The binder covers a threonine-rich patch of strands, and the loops beside them, on its target, a virion structural protein. Every structure and outcome here comes from computational prediction of the interface, and none is measured.

Target sequence: MANVFKLATKANVGVTTVGIYTAPLATTTTIIGITLANISGSGINVAVGITRATADDVSILKNVPIPQGSSLEFMNGNKLVLEATDTLTATSDVSASLDVSVTLLEMT

Starting antibody Fv: VH: QVQLVQSGAEVKKPGASVKVSCKASGYNFTKYNMHWVRQAPGQGLEWMGYIKPEDGETKYNEKFKGKATMTSDTSASTAYMELSSLRSDDTAVYYCARSISEHINLLVYWGQGTTVTVSS VL: DIVMTQSPSTLSASVGDRVTITCKASQSINDWLAWYQQKPGKAPKLLISDADNLQSGVPSRFSGSGSGTEFTLTISSLQPDDFATYFCQQYDDDSPTFGQGTKLEIK

Binder residues carry HC for the heavy chain or LC for the light chain, and unprefixed residues belong to the target. Numbering is sequential along each chain.

Problem: Would HC H103Y, in CDR-H3, likely compromise the binder's hold on the target?

Solution: Unlikely; the predicted hold tightens greatly. Histidine rests against T17 and T89, and tyrosine keeps both while also reaching T51. Its larger ring probably covers these threonines more fully. This variant becomes the working design.

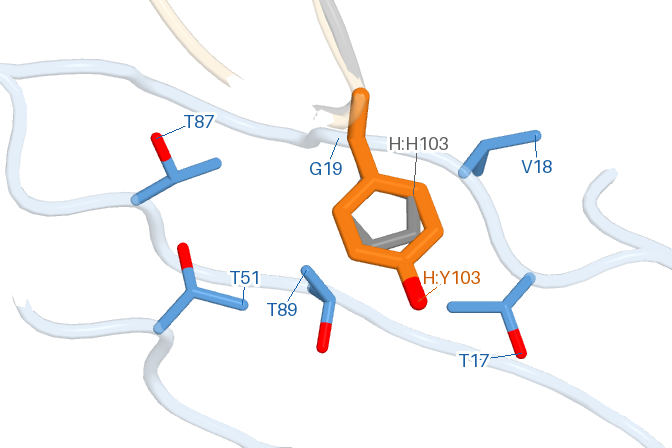
HC H103Y is shown with the old side chain gray, the new one orange, and target residues including T17, T51 and T89 blue. Dashes in these pictures mark polar contacts in a single prediction; the text goes by what most predictions agree on, which may be fewer bonds.

Problem: Does HC Y32H + LC W32T, in CDR-H1 and CDR-L1, improve on the working design?

Solution: No, a large regression is predicted. The tyrosine lies against T85 and hydrogen-bonds to it, whereas histidine only grazes A53. The tryptophan's faint contacts with T9, K10, G19 and I20 also go, though HC K31 gains contact with A53. Either substitution could be responsible, and neither is kept.

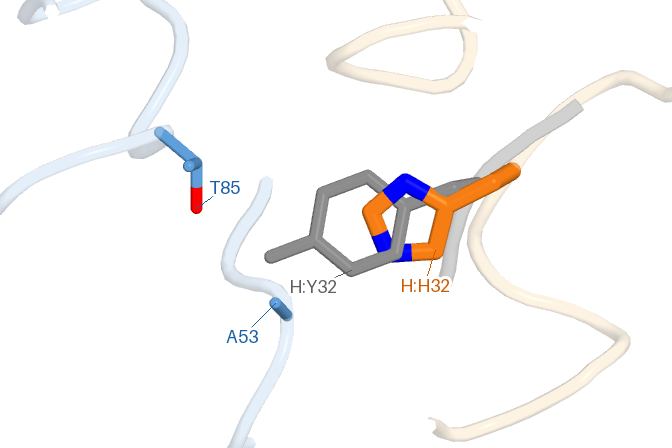
HC Y32H is shown with target A53 and T85.

Problem: Does HC S101D, in CDR-H3, bring about stronger binding?

Solution: No, modelled binding weakens. Serine hydrogen-bonds to T22 and T87; aspartate keeps T87 but trades T22 for T51, while HC I100 gains contact with T85. A charged group may be costly to bury among these neutral threonines.

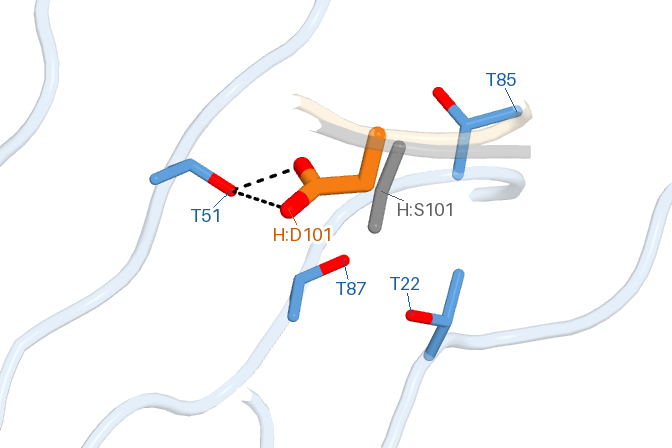
HC S101D appears among target T22, T51, T85 and T87.

Problem: Would LC N53Q, in CDR-L2, loosen the binder's hold?

Solution: Unlikely; the expected hold stays about the same. Asparagine brushes K6 and P24, and the longer glutamine lies against K6 and hydrogen-bonds to it. A bond at the rim may do little more than replace one to water. The asparagine stays.

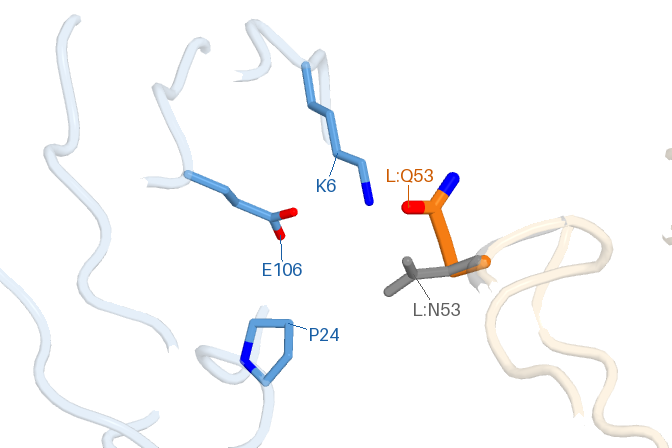
LC N53Q is drawn with target K6, P24 and E106.

Problem: Does HC I100Y, in CDR-H3, represent an improvement?

Solution: No, computed binding falls sharply. Tyrosine retains isoleucine's contact with T22 and adds a hydrogen bond to its backbone. Elsewhere, HC Y103 gains a backbone bond with G19 and HC K31 meets A53. However, HC K31 loses its bond to the A55 backbone and HC Y32 leaves T85, suggesting that the bulky ring displaces CDR-H1.

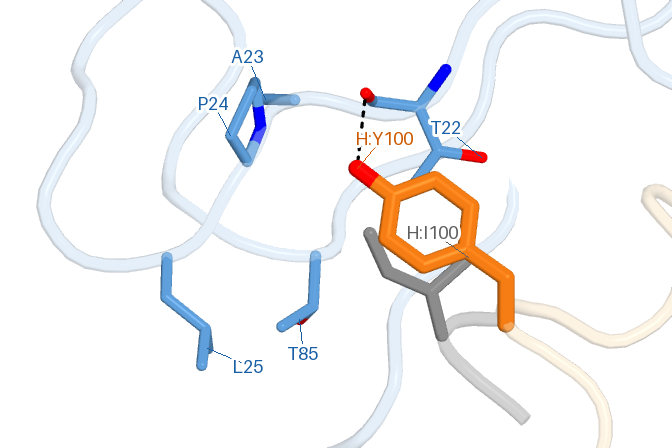
HC I100Y is shown with target T22, P24, L25 and T85.

Problem: Does HC S101H bind more strongly than the working design?

Solution: No, predicted binding is far weaker. Serine bridges T22 and T87, but the histidine variant cannot be placed reliably, so its contacts are unknown. The site may be too tight for a ring.

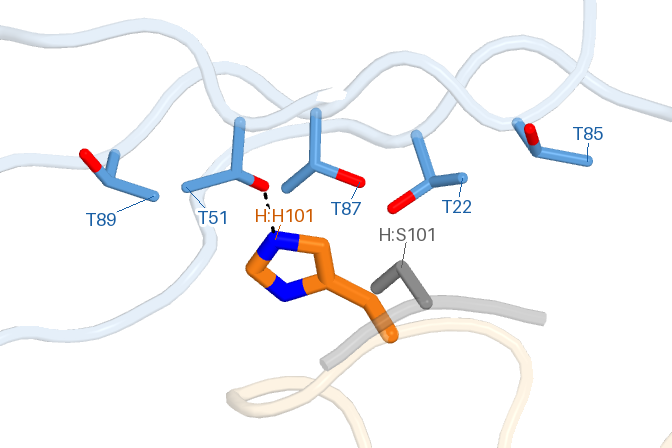
HC S101H appears with target T22, T51 and T87.

Problem: Would HC I104H, in CDR-H3, compromise the hold?

Solution: Probably not; the modelled hold is about unchanged. Histidine covers G19, Y21 and T22 as isoleucine does, and adds a hydrogen bond to T22. HC Y103 gains contact with T87, but LC D92 loses its salt bridge and hydrogen bond with K10. Gains and losses may cancel, and the substitution is not kept.

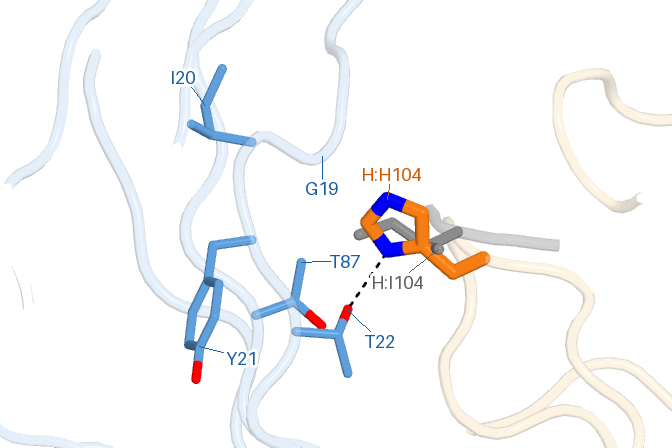
HC I104H is drawn beside target G19, Y21 and T22.

Problem: Is HC K31Y + HC E102D, in CDR-H1 and CDR-H3, an improvement?

Solution: No, the prediction is a severe regression. Lysine forms a salt bridge with D57 and hydrogen-bonds to the R52 and A55 backbones, while the glutamate sits near the like charge of D57. The variant has no dependable placement. Removing the positive charge while keeping a negative one plausibly hurts, but this trial cannot separate the substitutions.

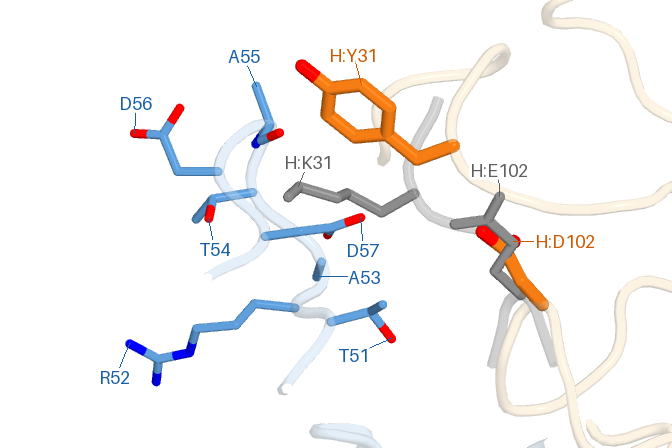
HC K31Y + HC E102D is shown with target R52, A55 and D57.

Problem: Does HC Y103F bring about stronger binding?

Solution: No; computed binding roughly matches the working design. Phenylalanine meets T17, T51 and T89 just as tyrosine does, which suggests that the ring matters more than the hydroxyl. Tyrosine is retained.

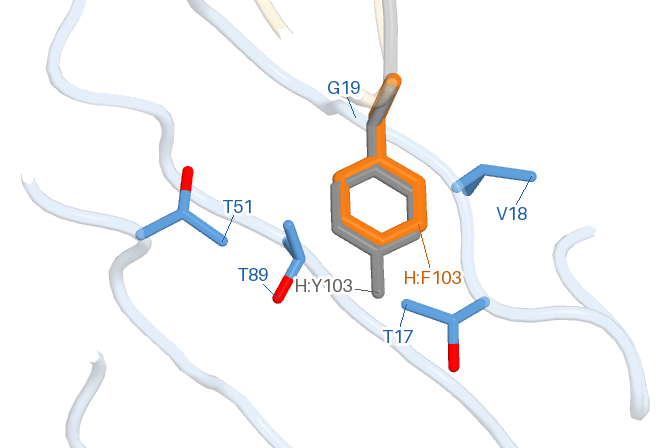
HC Y103F appears with target T17, T51 and T89.

Problem: Would HC K31Q likely compromise the hold?

Solution: Yes, the predicted hold suffers greatly. Neutral glutamine can donate hydrogen bonds but cannot reproduce lysine's salt bridge to D57, and no trustworthy bound arrangement emerges. Together with the tyrosine variant here, this points to a need for positive charge.

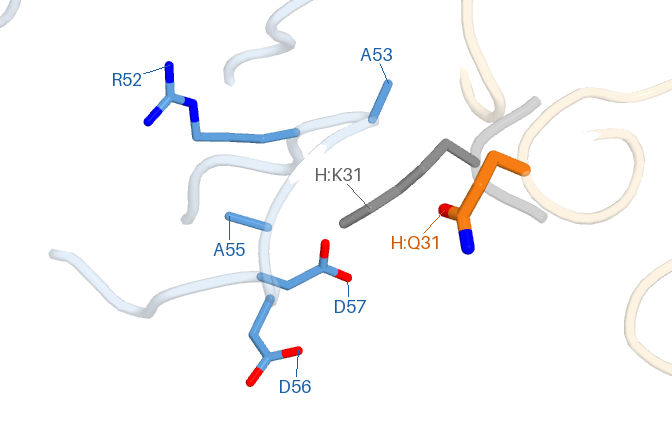
HC K31Q is drawn with target R52, A55 and D57.

Problem: Does HC S101Y represent an improvement?

Solution: No, a large regression is expected. The model leaves it uncertain what replaces serine's bonds to T22 and T87. As with histidine, crowding is a reasonable guess.

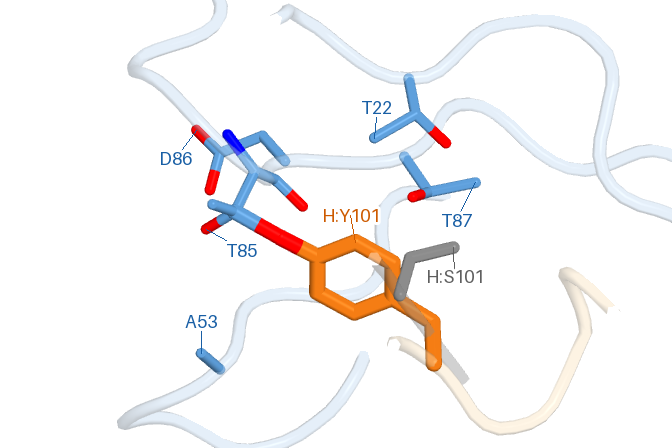
HC S101Y is shown with target T22, T85 and T87.

Problem: Does HC Y103T strengthen binding?

Solution: No, modelled binding weakens greatly. Tyrosine spans T17, T51 and T89, while the threonine variant finds no convincing position on the target. Its short, branched side chain probably cannot cover the same surface.

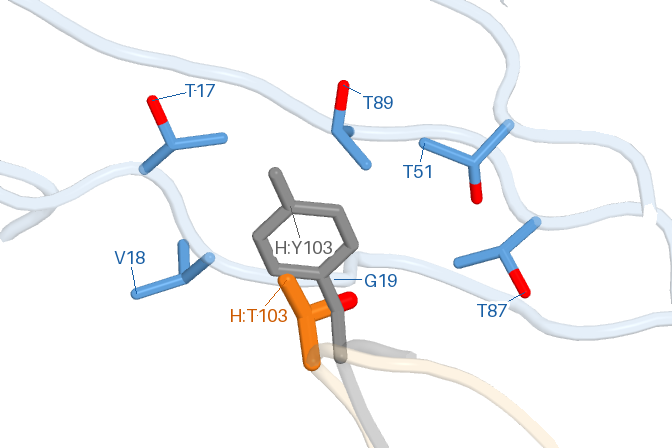
HC Y103T appears with target T17, G19, T51 and T89.

Problem: Would HC I100L + HC S101I loosen the hold?

Solution: Yes, the computed loss is large. The original pair engages T22 and T87, and the new pair's contacts cannot be assigned. Isoleucine at HC 101 adds bulk and removes a hydroxyl, consistent with the other losses there, but leucine's different branching may also contribute.

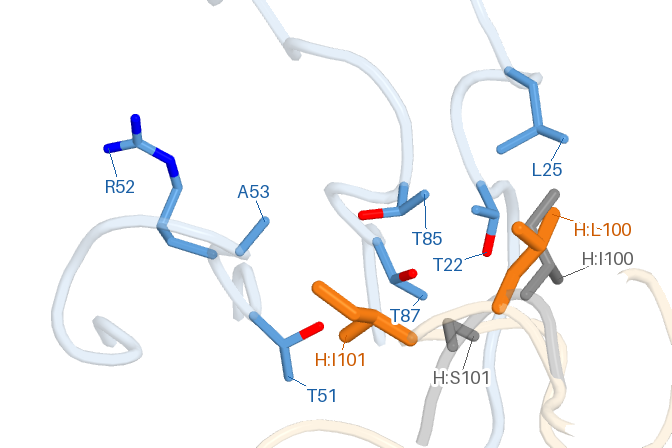
HC I100L + HC S101I is laid onto the earlier design's pose, with target T22, T85 and T87.

Problem: Is HC I100V an improvement?

Solution: No, a regression is predicted. Valine still touches T22, but HC Y32 parts from T85. New contacts from HC S101 to T87, HC Y103 to G19 and LC W32 to T9 do not compensate. Both smaller and larger replacements disturb HC Y32, so isoleucine's shape may help support it.

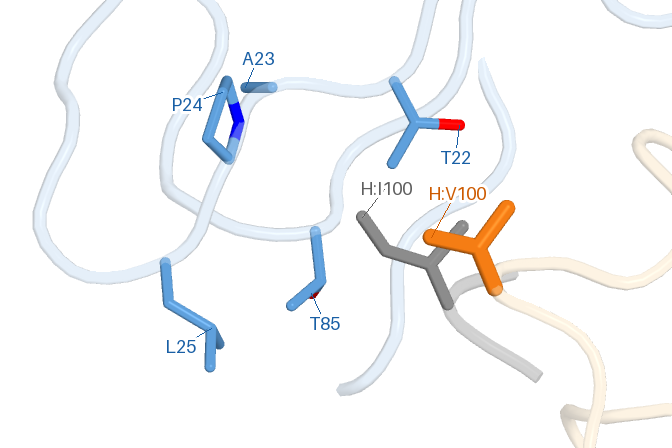
HC I100V is drawn with target T22, L25 and T85.

Problem: Does HC E54K, in CDR-H2, bring about stronger binding?

Solution: Yes, stronger binding is predicted. Glutamate makes no lasting contact, whereas lysine just reaches D57, and HC K31 now leans against R52. With so little direct contact, the likely benefit is turning repulsion into attraction near an acidic loop. The substitution joins the working design.

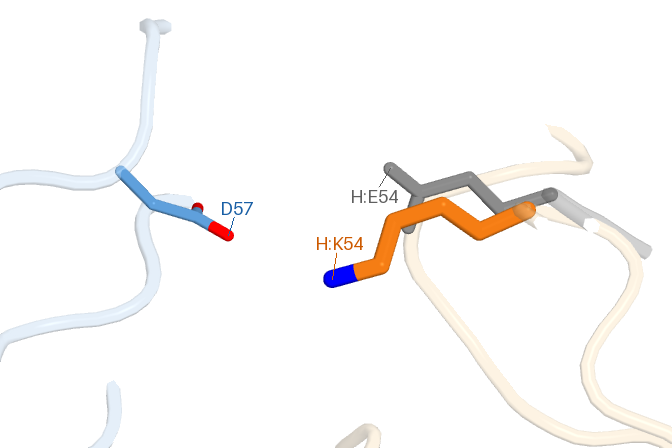
HC E54K is shown with target D57.

Problem: Would HC D55N + HC I104N, in CDR-H2 and CDR-H3, compromise the hold?

Solution: Unlikely; the modelled hold tightens. At HC 104, asparagine gives up isoleucine's contacts with G19 and Y21 but stays against T22 and hydrogen-bonds to it, while HC I100 gains T85. Neither residue at HC 55 steadily touches the target, though removing a negative charge may ease repulsion at a distance. Their separate shares are unknown, and both are carried forward.

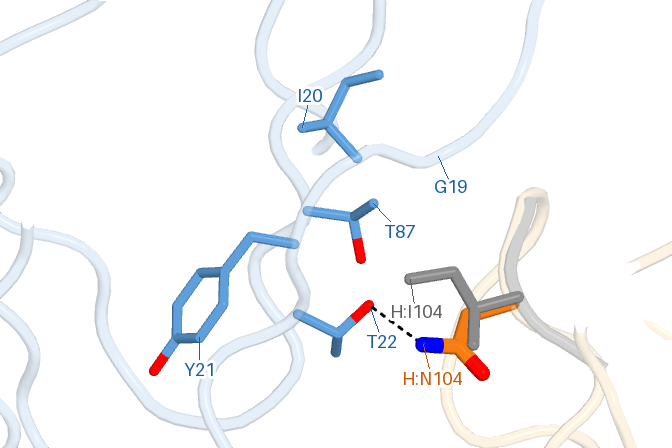
HC I104N appears with target G19, Y21 and T22.

Problem: Does HC Y103E improve on the working design?

Solution: No, computed binding drops steeply. Tyrosine here covers T17, T51 and T89 and shares a backbone hydrogen bond with G19. Glutamate keeps only T89, and HC Y32 no longer rests against T85. A flexible, charged side chain seems a poor substitute for the ring.

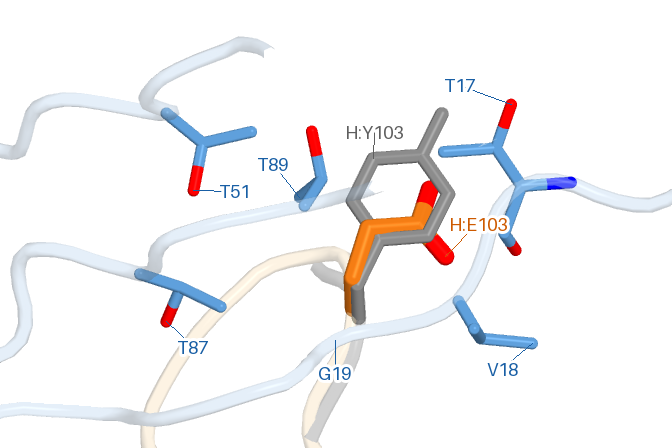
HC Y103E is drawn with target T17, G19, T51 and T89.

The best design overall carries HC E54K + HC D55N + HC H103Y + HC I104N. It is predicted to bind far better than the start, with a confidently modelled interface.

Final sequence: VH: QVQLVQSGAEVKKPGASVKVSCKASGYNFTKYNMHWVRQAPGQGLEWMGYIKPKNGETKYNEKFKGKATMTSDTSASTAYMELSSLRSDDTAVYYCARSISEYNNLLVYWGQGTTVTVSS VL: DIVMTQSPSTLSASVGDRVTITCKASQSINDWLAWYQQKPGKAPKLLISDADNLQSGVPSRFSGSGSGTEFTLTISSLQPDDFATYFCQQYDDDSPTFGQGTKLEIK

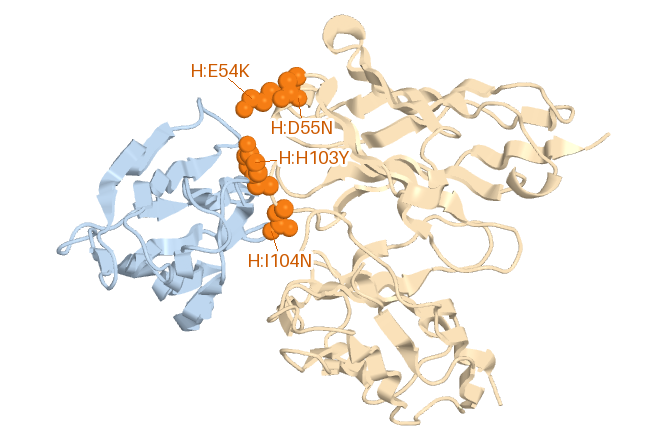
The final complex shows the target in pale blue, the binder in pale orange, and side chains that differ from the start as orange spheres.

On this target, the predictions favor a CDR-H3 that fits closely among the threonines. That means tyrosine or phenylalanine at HC 103 over T17, T51 and T89, a small neutral serine at HC 101 bonding to T87, and isoleucine at HC 100 against T22 and T85. HC 104 is more tolerant, accepting isoleucine, histidine or, alongside HC D55N, asparagine.

Near the acidic loop, they favor lysines at HC 31 and HC 54, both of which form salt bridges with D57 in the final model. HC Y32 holds T85 and HC V108 meets L25, while LC N30 bonds to T9, LC W32 covers G19 and I20, and LC D92 pairs with K10, though no trial isolates these residues.

The predictions argue against removing the charge at HC 31, adding bulk or negative charge at HC 101, resizing HC 100, losing the ring at HC 103, or gaining a hydrogen bond at the expense of established contacts.